Researcher: The target is a LuxR family transcriptional regulator from Actinomycetes, possibly just one domain: MGPDARLDRLTDRESAVLALVAAGRSNPAIARELHVSLSAVEKHVNAIFQKLELQPGPDTHRRVAASVAYLRDRP

The starting binder is an antibody Fv: VH: EVQLVQSGAEVKKPGESLKISCKGSGYNFTMHRIGWVRQMPGKGLEWMGIIHPISSRIRYSPSFQGQVTISADKSITTAYLQWSSLKASDTAMYYCARTIDHSGFAYWGQGTLVTVSS VL: DIVMTQTPLSSPVTLGQPASISCRSSQSLLDTLGKNLLSWLQQRPGQPPRLLIYDASKRFSGVPDRFSGSGAGTDFTLKISRVEAEDVGVYYCMQGRQYPYTFGGGTKVEIK

The two are predicted to dock like this:
């Protein structure tokens, strides 16, 4: 159910970024917290969307969809 | 520079509990996953599970699910592997390892030898 | 689970000669970004494992260039162009494509 296997495809950095996205942090806030550049965060966010197979479009909010997938994934 | 330093060797009896540690240094501890790998005497490597400290999310190998507990304490940059009741078959070398940013385990601890004798 | 099959089990090699180790996975290790999530580890006698190769072909920092990895999908090869005495040990492939991560059974490289 949902993209549990897709979440396992994320790198360490992508997984860290997604955890903070799901916590409601903005990209600048994530960059400060992880001590990385804003452009690096943006690159990771785009890679997350690709790995979770979240396509751009007027009917989707990829950041919200990624956050929901993360929050529904259980240990 | 990046270092994983494990706790020392243990000699235990069946039924005893044990918690071994893996202290990471030289990198941002919360950002990278730490895995645990068992190597039984004279045998190959077995992946036990992995933790991502930023979220405390854990994945266990099915062979180890319910047999061990993986945890981390971010404040002291330390990961743990824990048994509630050791068996003689738990006698092995245990390694912690930090992932490279994607698939490989780039950095390894020196190992913790656990001997459980009846 | 993805099963990793390594051959040969043992590879006795004359000093200065090449060695070649094969790893086959039961499923493709190619991810959606075109990376083959296969790594090679070396374990010298009495030491922890050491990363040699990640993403099938990328040498990790500090690894001599006599080590090279190749392959894609389900078939992968580690080559040592000229075996040196310090290359004695057991070599493992590992897949990082999906949990549980799994290792090959290992290949012992020894000097004959």
């Amino acid at each position: 159910m949902g993209p549990d296997a897709r979440l396992d495809r994320l790198t360490d950095r992508e997984s860290a970024v997604l955890a903070l996205v799901a916590a409601g942090r903005s990209n600048p806030a994530i960059a400060r917290e992880l001590h990385v550049s804003l452009s690096a965060v943006e690159k990771h966010v785009n890679a997350i969307f690709q790995k979770l197979e979240l396509q751009p479009g007027p009917d989707t909010h990829r950041r919200v969809a990624a956050s929901v997938a993360y929050l529904r994934d259980r240990p | 520079e990046v270092q994983l330093v494990q706790s020392g060797a243990e000699v235990k009896k069946p039924g005893e509990s044990l918690k071994i540690s893996c202290k990471g240094s030289g990198y941002n501890f919360t950002m990278h996953r730490i895995g645990w790998v068992r190597q039984m005497p004279g045998k190959g490597l077995e992946w036990m599970g992995i933790i991502h400290p930023i979220s405390s999310r854990i994945r266990y190998s099915p062979s180890f699910q319910g047999q061990v507990t993986i945890s981390a304490d971010k404040s002291i940059t330390t990961a743990y592997l824990q048994w509630s009741s050791l068996k003689a078959s738990d006698t092995a070398m245990y390694y912690c390892a930090r992932t490279i940013d994607h698939s490989g385990f780039a950095y390894w601890g020196q190992g913790t030898l656990v001997t459980v004798s009846s | 689970d993805i099963v990793m099959t390594q051959t040969p089990l043992s590879s006795p090699v004359t000093l200065g000669q090449p060695a070649s180790i094969s790893c086959r996975s039961s499923q493709s290790l190619l991810d959606t970004l075109g990376k083959n999530l296969l790594s090679w580890l070396q374990q010298r006698p009495g030491q922890p494992p050491r990363l040699l190769i990640y993403d099938a072909s990328k040498r990790f920092s500090g690894v001599p260039d006599r080590f090279s990895g190749s392959g894609a999908g389900t078939d992968f090869t580690l080559k040592i162009s000229r075996v040196e005495a310090e290359d004695v040990g057991v070599y493992y492939c590992m897949q990082g494509r999906q949990y549980p991560y799994t290792f090959g059974g290992g290949t012992k490289v020894e000097i004959k």

Where do they meet?

Modeller: On a largely helical surface. The heavy chain, HC, surrounds target Asp12, packs against target Ala16, Leu20 and Leu34, and pairs arginines with target Asp8 and Asp73. The light chain, LC, reaches target Asp8, Arg9 and Lys51. Every structure and binding verdict here comes from prediction, not measurement. Numbering is sequential along each chain, and residues without an HC or LC label are the target's.

Researcher: HC Arg59 forms salt bridges with Asp8 and Asp73. Does HC p.Arg59Tyr tend to improve or spoil binding?

Modeller: It tends to spoil predicted binding, so the starting sequence remains the working design. The variant has no reliable pose, but a neutral ring presumably cannot replace a positive charge between two acids.

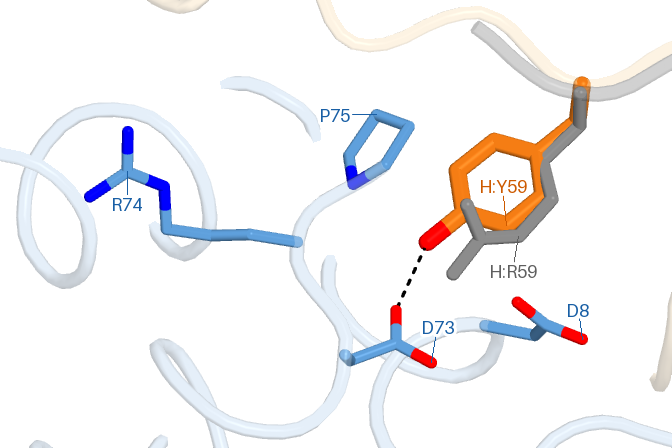
HC p.Arg59Tyr near target Asp8, Asp73 and Arg74, with the old side chain gray, the new one orange and target residues blue. Only one of the repeated predictions is pictured each time, with dashes for its possible hydrogen bonds; the description keeps to bonds found in a majority of the models.

Researcher: HC Ile54 rests against Ala16 and Leu20, and LC Leu33 against Lys51. Is HC p.Ile54Arg/LC p.Leu33Ile harmful or helpful?

Modeller: Helpful, by prediction, and it becomes the working design. HC Arg54 only grazes Ala19 and Tyr70, while LC Ile33 lies against Ala47, Gln50 and Lys51. The LC Thr32 backbone gains a hydrogen bond to Gln50, though HC His52 lets go of Asp12 and Ser15. The broader LC contact may explain the gain, but neither mutation is tested alone.

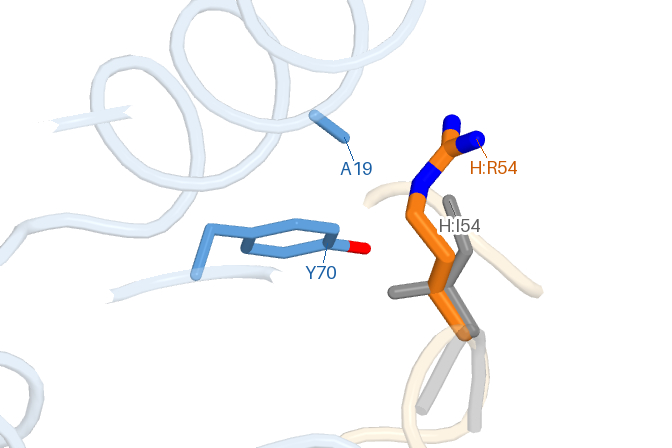
HC p.Ile54Arg near target Ala19 and Tyr70, with the old binder laid onto the new pose.

Researcher: HC Asp101 shares a backbone-to-backbone hydrogen bond with Asp12 despite their like charges, and LC Asp31 brushes Lys51. What follows from HC p.Asp101Glu/LC p.Asp31Leu?

Modeller: Decline, predicted to be large. Both mutations are dropped. Without a dependable pose, the contacts cannot say which is responsible.

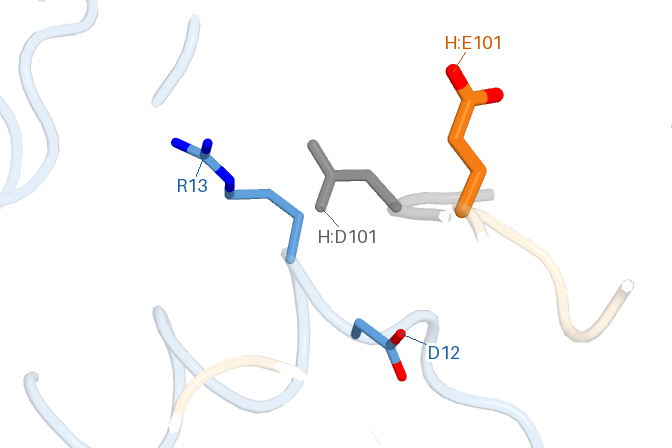
HC p.Asp101Glu beside target Asp12 and Arg13.

Researcher: HC p.Asp101Asn removes that negative charge beside Asp12 while keeping a similar shape. How does it bind compared with the working design?

Modeller: Far more weakly, the prediction says, and its placement is uncertain. Nearby like charges look like a flaw, yet this carboxylate may help shape its loop or complement Arg13, its salt-bridge partner in the starting design.

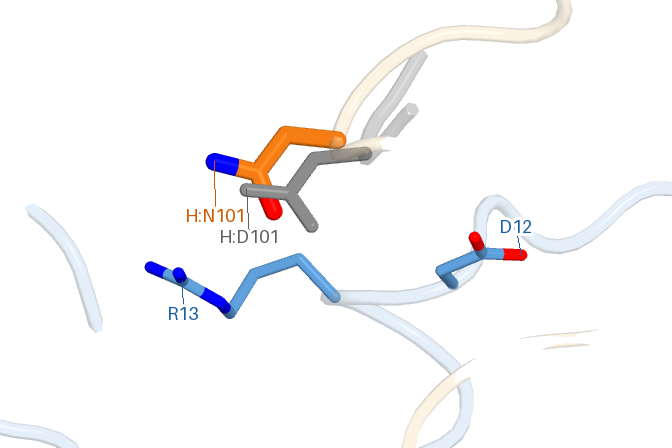
HC p.Asp101Asn near target Asp12 and Arg13, with the variant laid onto the earlier design's pose.

Researcher: HC Arg33 makes a salt bridge with Asp12. Does HC p.Arg33Tyr improve binding or spoil it?

Modeller: It is expected to spoil it badly. No trustworthy pose emerges. Perhaps the bulky, rigid phenol cannot fit here while offering Asp12 a well-placed polar partner.

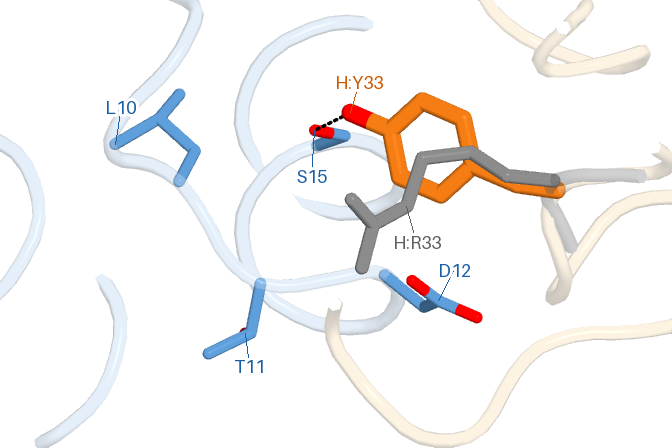
HC p.Arg33Tyr with target Leu10, Thr11, Asp12 and Ser15.

Researcher: HC Thr99 hydrogen-bonds to Asp12. Would HC p.Thr99His help or harm the complex?

Modeller: Harm is predicted, so the threonine stays. The new contacts are unresolved, but an imidazole may be too large for a spot that suits a short hydroxyl side chain.

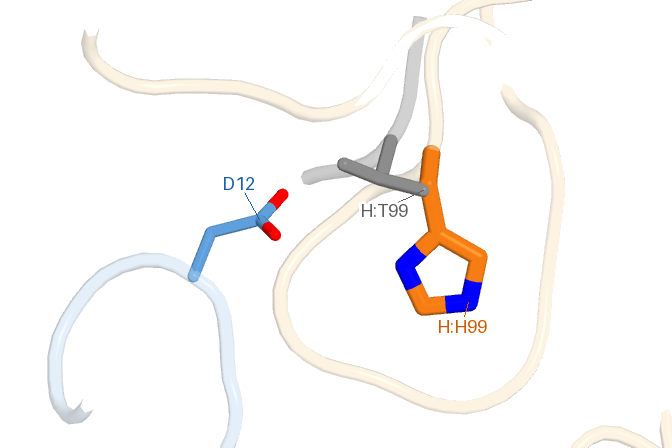
HC p.Thr99His beside target Asp12.

Researcher: HC Ile100 skims Asp12, and HC Asp101 bonds to its backbone. What is the verdict on HC p.Ile100Asn/HC p.Asp101Gln?

Modeller: Decline, in computed binding, and neither is kept. The variant cannot be placed with confidence, leaving the effects of the two neighbouring amides unexplained and inseparable.

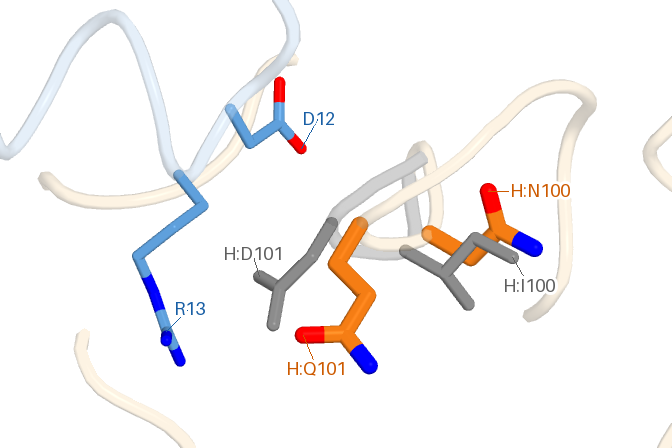
HC p.Ile100Asn/HC p.Asp101Gln near target Asp12 and Arg13.

Researcher: HC p.Asp101Ser puts a small, neutral residue at that backbone contact with Asp12. How does it compare with the working design?

Modeller: It is modelled to bind much more weakly, with no settled pose. Since serine and asparagine each do poorly alone, polarity seems insufficient, and the short carboxylate itself probably matters.

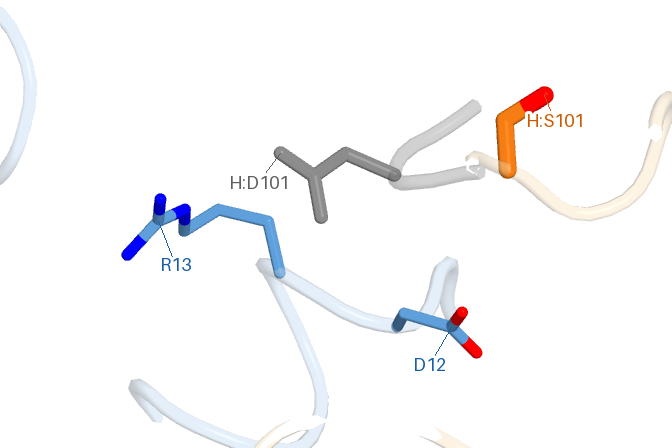
HC p.Asp101Ser beside target Asp12 and Arg13.

Researcher: HC Met31 sits against Ala16 and Leu34, while HC Arg57 forms salt bridges with Asp8 and Asp73. Is HC p.Met31Ala/HC p.Arg57Tyr likely to improve or spoil binding?

Modeller: It spoils predicted binding severely and is discarded. There is no reliable geometry to inspect. Giving up nonpolar bulk and charge pairing together could explain it, in unknown proportions.

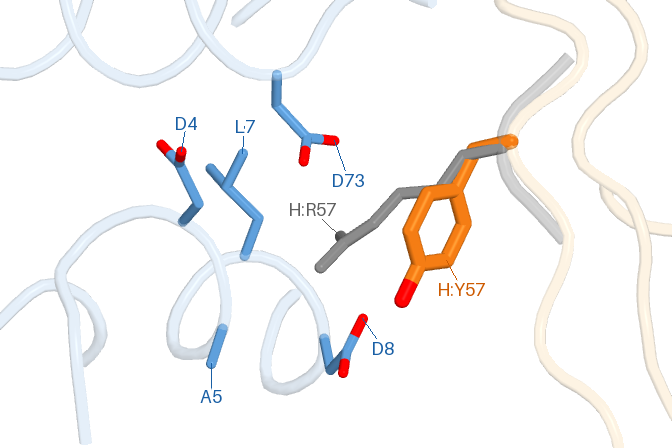
HC p.Arg57Tyr near target Asp4, Leu7, Asp8 and Asp73, with the variant laid onto the earlier design's pose.

Researcher: LC Ile33 contacts Ala47, Gln50 and Lys51. Is LC p.Ile33Asp harmful or helpful?

Modeller: Helpful in the model, and it joins the working design. LC Asp33 forms a salt bridge with Lys51, though it also nears the like-charged Glu14. HC Asp101 gains contacts with Thr11 and Asp12, while HC Thr99 loses its bond to Asp12 and HC Met31 leaves Leu34. Pairing with the lysine plausibly outweighs the lost packing.

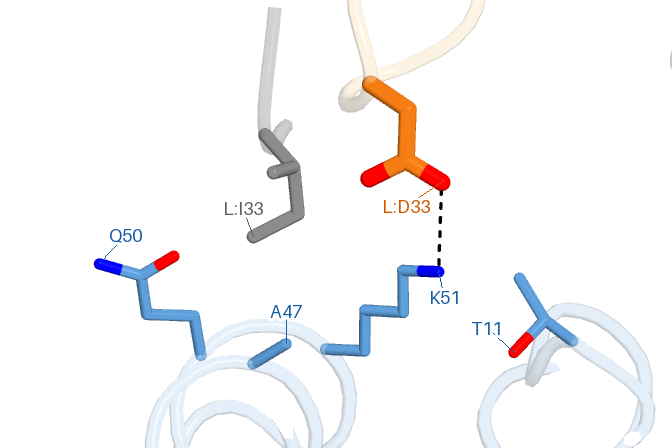
LC p.Ile33Asp with target Ala47, Gln50 and Lys51.

Researcher: LC Arg97 hydrogen-bonds through its backbone to Arg9, bringing two positive charges close. What does LC p.Arg97Asp bring?

Modeller: Decline, as predicted binding goes, so the arginine stays. LC Asp97 finds no lasting contact, and HC Asp101 loses its recent gains, although HC Thr99 regains its bond. The short acid may be unable to reach Arg9; reversing a charge does not guarantee a salt bridge.

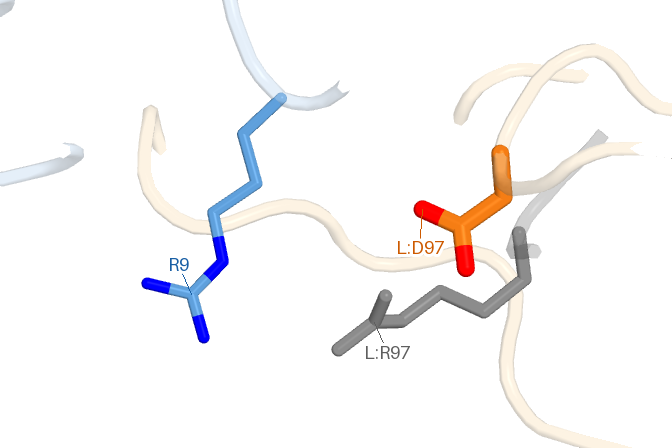
LC p.Arg97Asp near target Arg9.

Researcher: HC Arg33 pairs with Asp12, and HC Arg59 with Asp8 and Asp73. How does HC p.Arg33Tyr/HC p.Arg59Lys bind relative to the working design?

Modeller: Far more weakly by prediction, without a credible pose. The tyrosine is already costly alone and may account for this, so little can be concluded about the lysine.

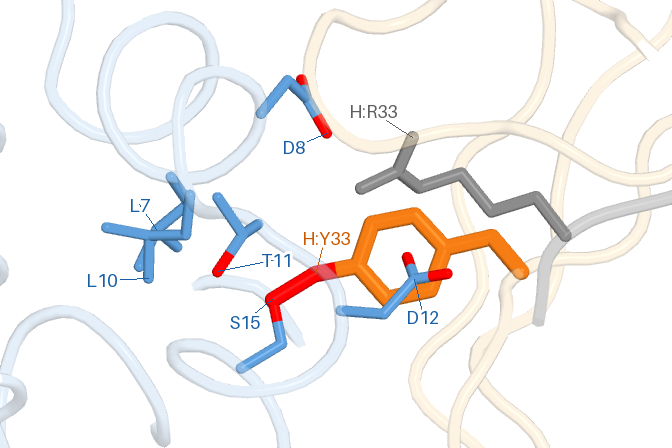
HC p.Arg33Tyr with target Asp8, Thr11, Asp12 and Ser15.

Researcher: HC Arg54 now leans on Ala19, and HC Ile100 has no consistent target contact. Does HC p.Arg54Leu/HC p.Ile100Leu tend to improve or spoil binding?

Modeller: It tends to improve modelled binding, and both are carried forward. HC Leu54 nestles against Ala16 and Leu20, while HC Leu100 still makes no steady contact. HC Met31 recovers Leu34, and HC His52 its bond to the Asp12 backbone, though HC His32 loses a bond to Asp12. Leucine probably suits this nonpolar patch, but the paired mutation could contribute indirectly.

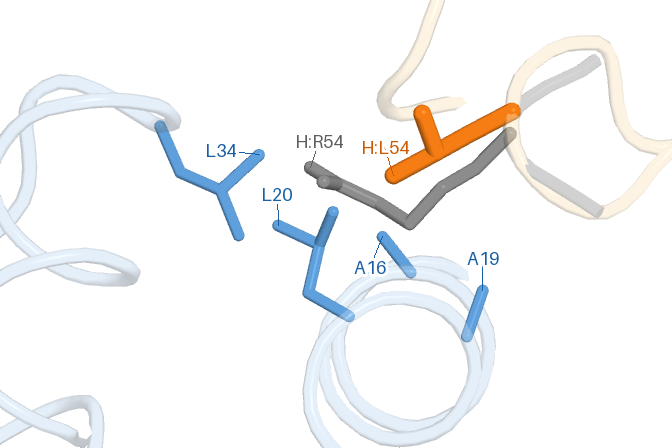
HC p.Arg54Leu near target Ala16, Ala19, Leu20 and Leu34, with the old binder laid onto the new pose.

Researcher: In this working design, HC Thr99 again hydrogen-bonds to Asp12. Is HC p.Thr99Arg helpful or harmful?

Modeller: Very harmful, according to the prediction, and it is dropped. HC Arg99 does form a salt bridge with Asp12, but HC His52 loses Ser15 and HC Ser55 loses Tyr70. Accommodating the long side chain seems to disturb the surrounding interface.

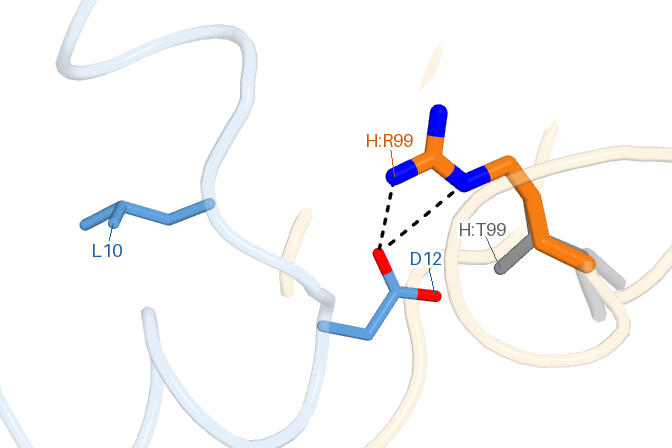
HC p.Thr99Arg beside target Leu10 and Asp12.

Researcher: HC Arg33 both presses against Asp12 and forms a salt bridge with it. Give me a verdict on HC p.Arg33His.

Modeller: Improvement, in predicted binding, making this the working design. HC His33 hydrogen-bonds to Asp12 through both backbone and side chain. HC His32 and the HC Asp101 backbone also gain bonds to Asp12, and the HC Ser55 backbone gains one to Arg74. A compact donor apparently serves better here than arginine or the larger tyrosine ring.

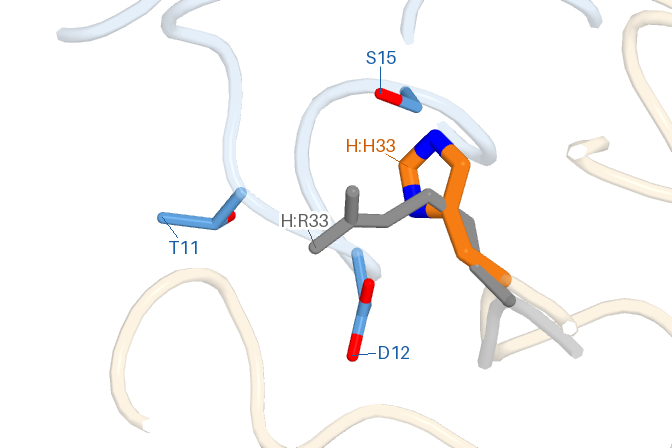
HC p.Arg33His with target Thr11, Asp12 and Ser15.

Researcher: HC Thr99 keeps its bond to Asp12, and LC Gln98 just reaches Arg9. How does HC p.Thr99Ile/LC p.Gln98Phe compare with the working design?

Modeller: Its expected binding is far weaker. HC Ile99 merely grazes Asp12, and LC Phe98 only brushes Arg9. HC Leu54 also loses contact with Ala19, and HC Ser55 its bond to Arg74. Removing the hydroxyl is a plausible cause, though the phenylalanine may share the blame.

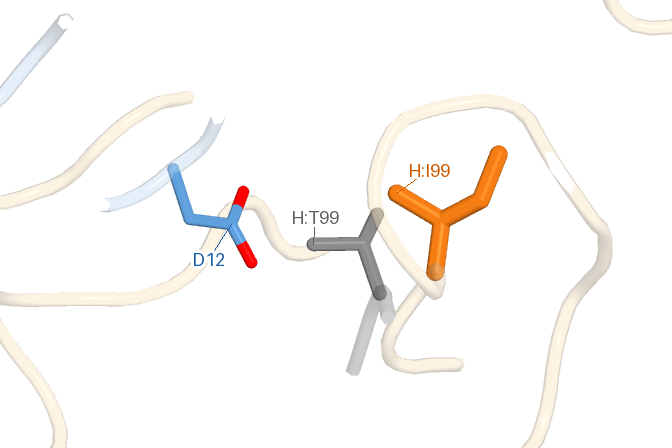
HC p.Thr99Ile beside target Asp12.

Researcher: HC Met31 lies against Arg13 and Leu34. Would HC p.Met31Asp improve or spoil binding?

Modeller: It is predicted to spoil it, so the methionine stays. HC Asp31 makes a salt bridge with Arg13 but no longer touches Leu34. The charge pair probably fails to repay the lost nonpolar packing.

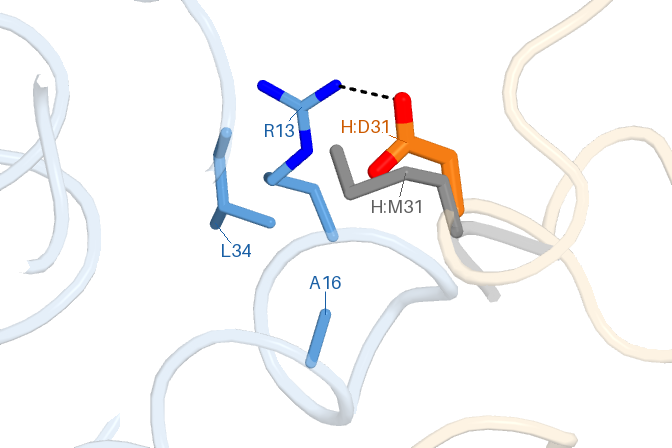
HC p.Met31Asp near target Arg13, Ala16 and Leu34.

Researcher: HC His52 bonds to the Asp12 backbone and touches Ser15 and Ala16, while the LC Gly96 backbone bonds to Arg9. Which word describes HC p.His52Leu/LC p.Gly96Ile?

Modeller: Decline, computed to be steep, and neither is kept. HC Leu52 retains only Ser15, LC Ile96 has no stable contact, and hydrogen bonds to Asp4, Asp12 and Tyr70 disappear elsewhere. Losing a polar ring, crowding a glycine site, or both could be responsible.

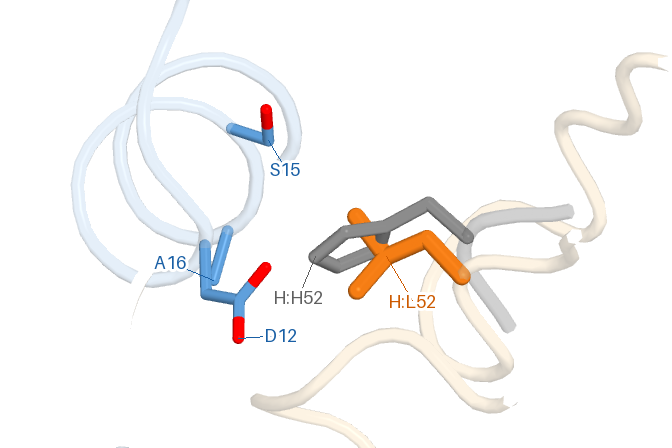
HC p.His52Leu with target Asp12, Ser15 and Ala16.

Researcher: Which design is best overall?

Modeller: The one carrying HC p.Arg33His/HC p.Ile54Leu/HC p.Ile100Leu/LC p.Leu33Asp relative to the start: VH: EVQLVQSGAEVKKPGESLKISCKGSGYNFTMHHIGWVRQMPGKGLEWMGIIHPLSSRIRYSPSFQGQVTISADKSITTAYLQWSSLKASDTAMYYCARTLDHSGFAYWGQGTLVTVSS VL: DIVMTQTPLSSPVTLGQPASISCRSSQSLLDTDGKNLLSWLQQRPGQPPRLLIYDASKRFSGVPDRFSGSGAGTDFTLKISRVEAEDVGVYYCMQGRQYPYTFGGGTKVEIK

Its predicted binding is far better than the starting design's, and its interface is modelled with confidence.

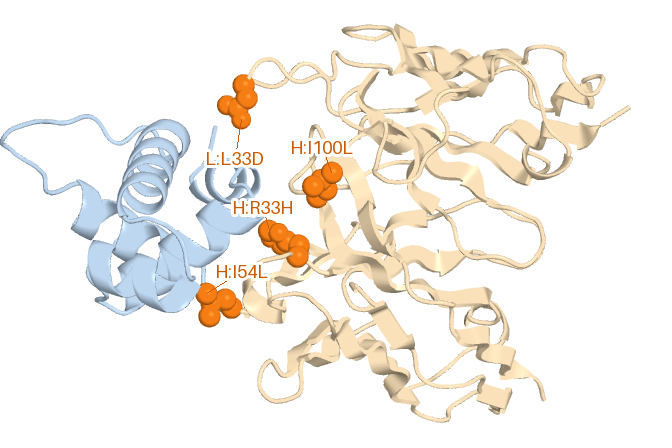
The whole final complex, with the target pale blue, the binder pale orange and side chains that differ from the start as orange spheres.

Researcher: What does this target want from a binder?

Modeller: The predictions favor compact hydrogen-bonding partners around Asp12: HC His32, HC His33, HC His52, HC Thr99 and HC Asp101. Beside them, they favor nonpolar side chains, with HC Met31 on Arg13 and Leu34, and HC Leu54 on Ala16, Ala19 and Leu20. The acidic patch of Asp8 and Asp73 suits the positive charges of HC Arg57 and HC Arg59, while the backbones of LC Gly96 and LC Arg97 hold Arg9. An acid at LC position 33 is also favored, although its salt bridge to Lys51 is not among the final contacts.

They disfavor tyrosine at HC positions 33 and 59, larger residues in place of HC Thr99, and replacing HC Asp101. They also argue against choosing by charge alone: neutralizing HC Asp101, reversing LC Arg97, and adding salt bridges at HC positions 31 and 99 all weaken predicted binding.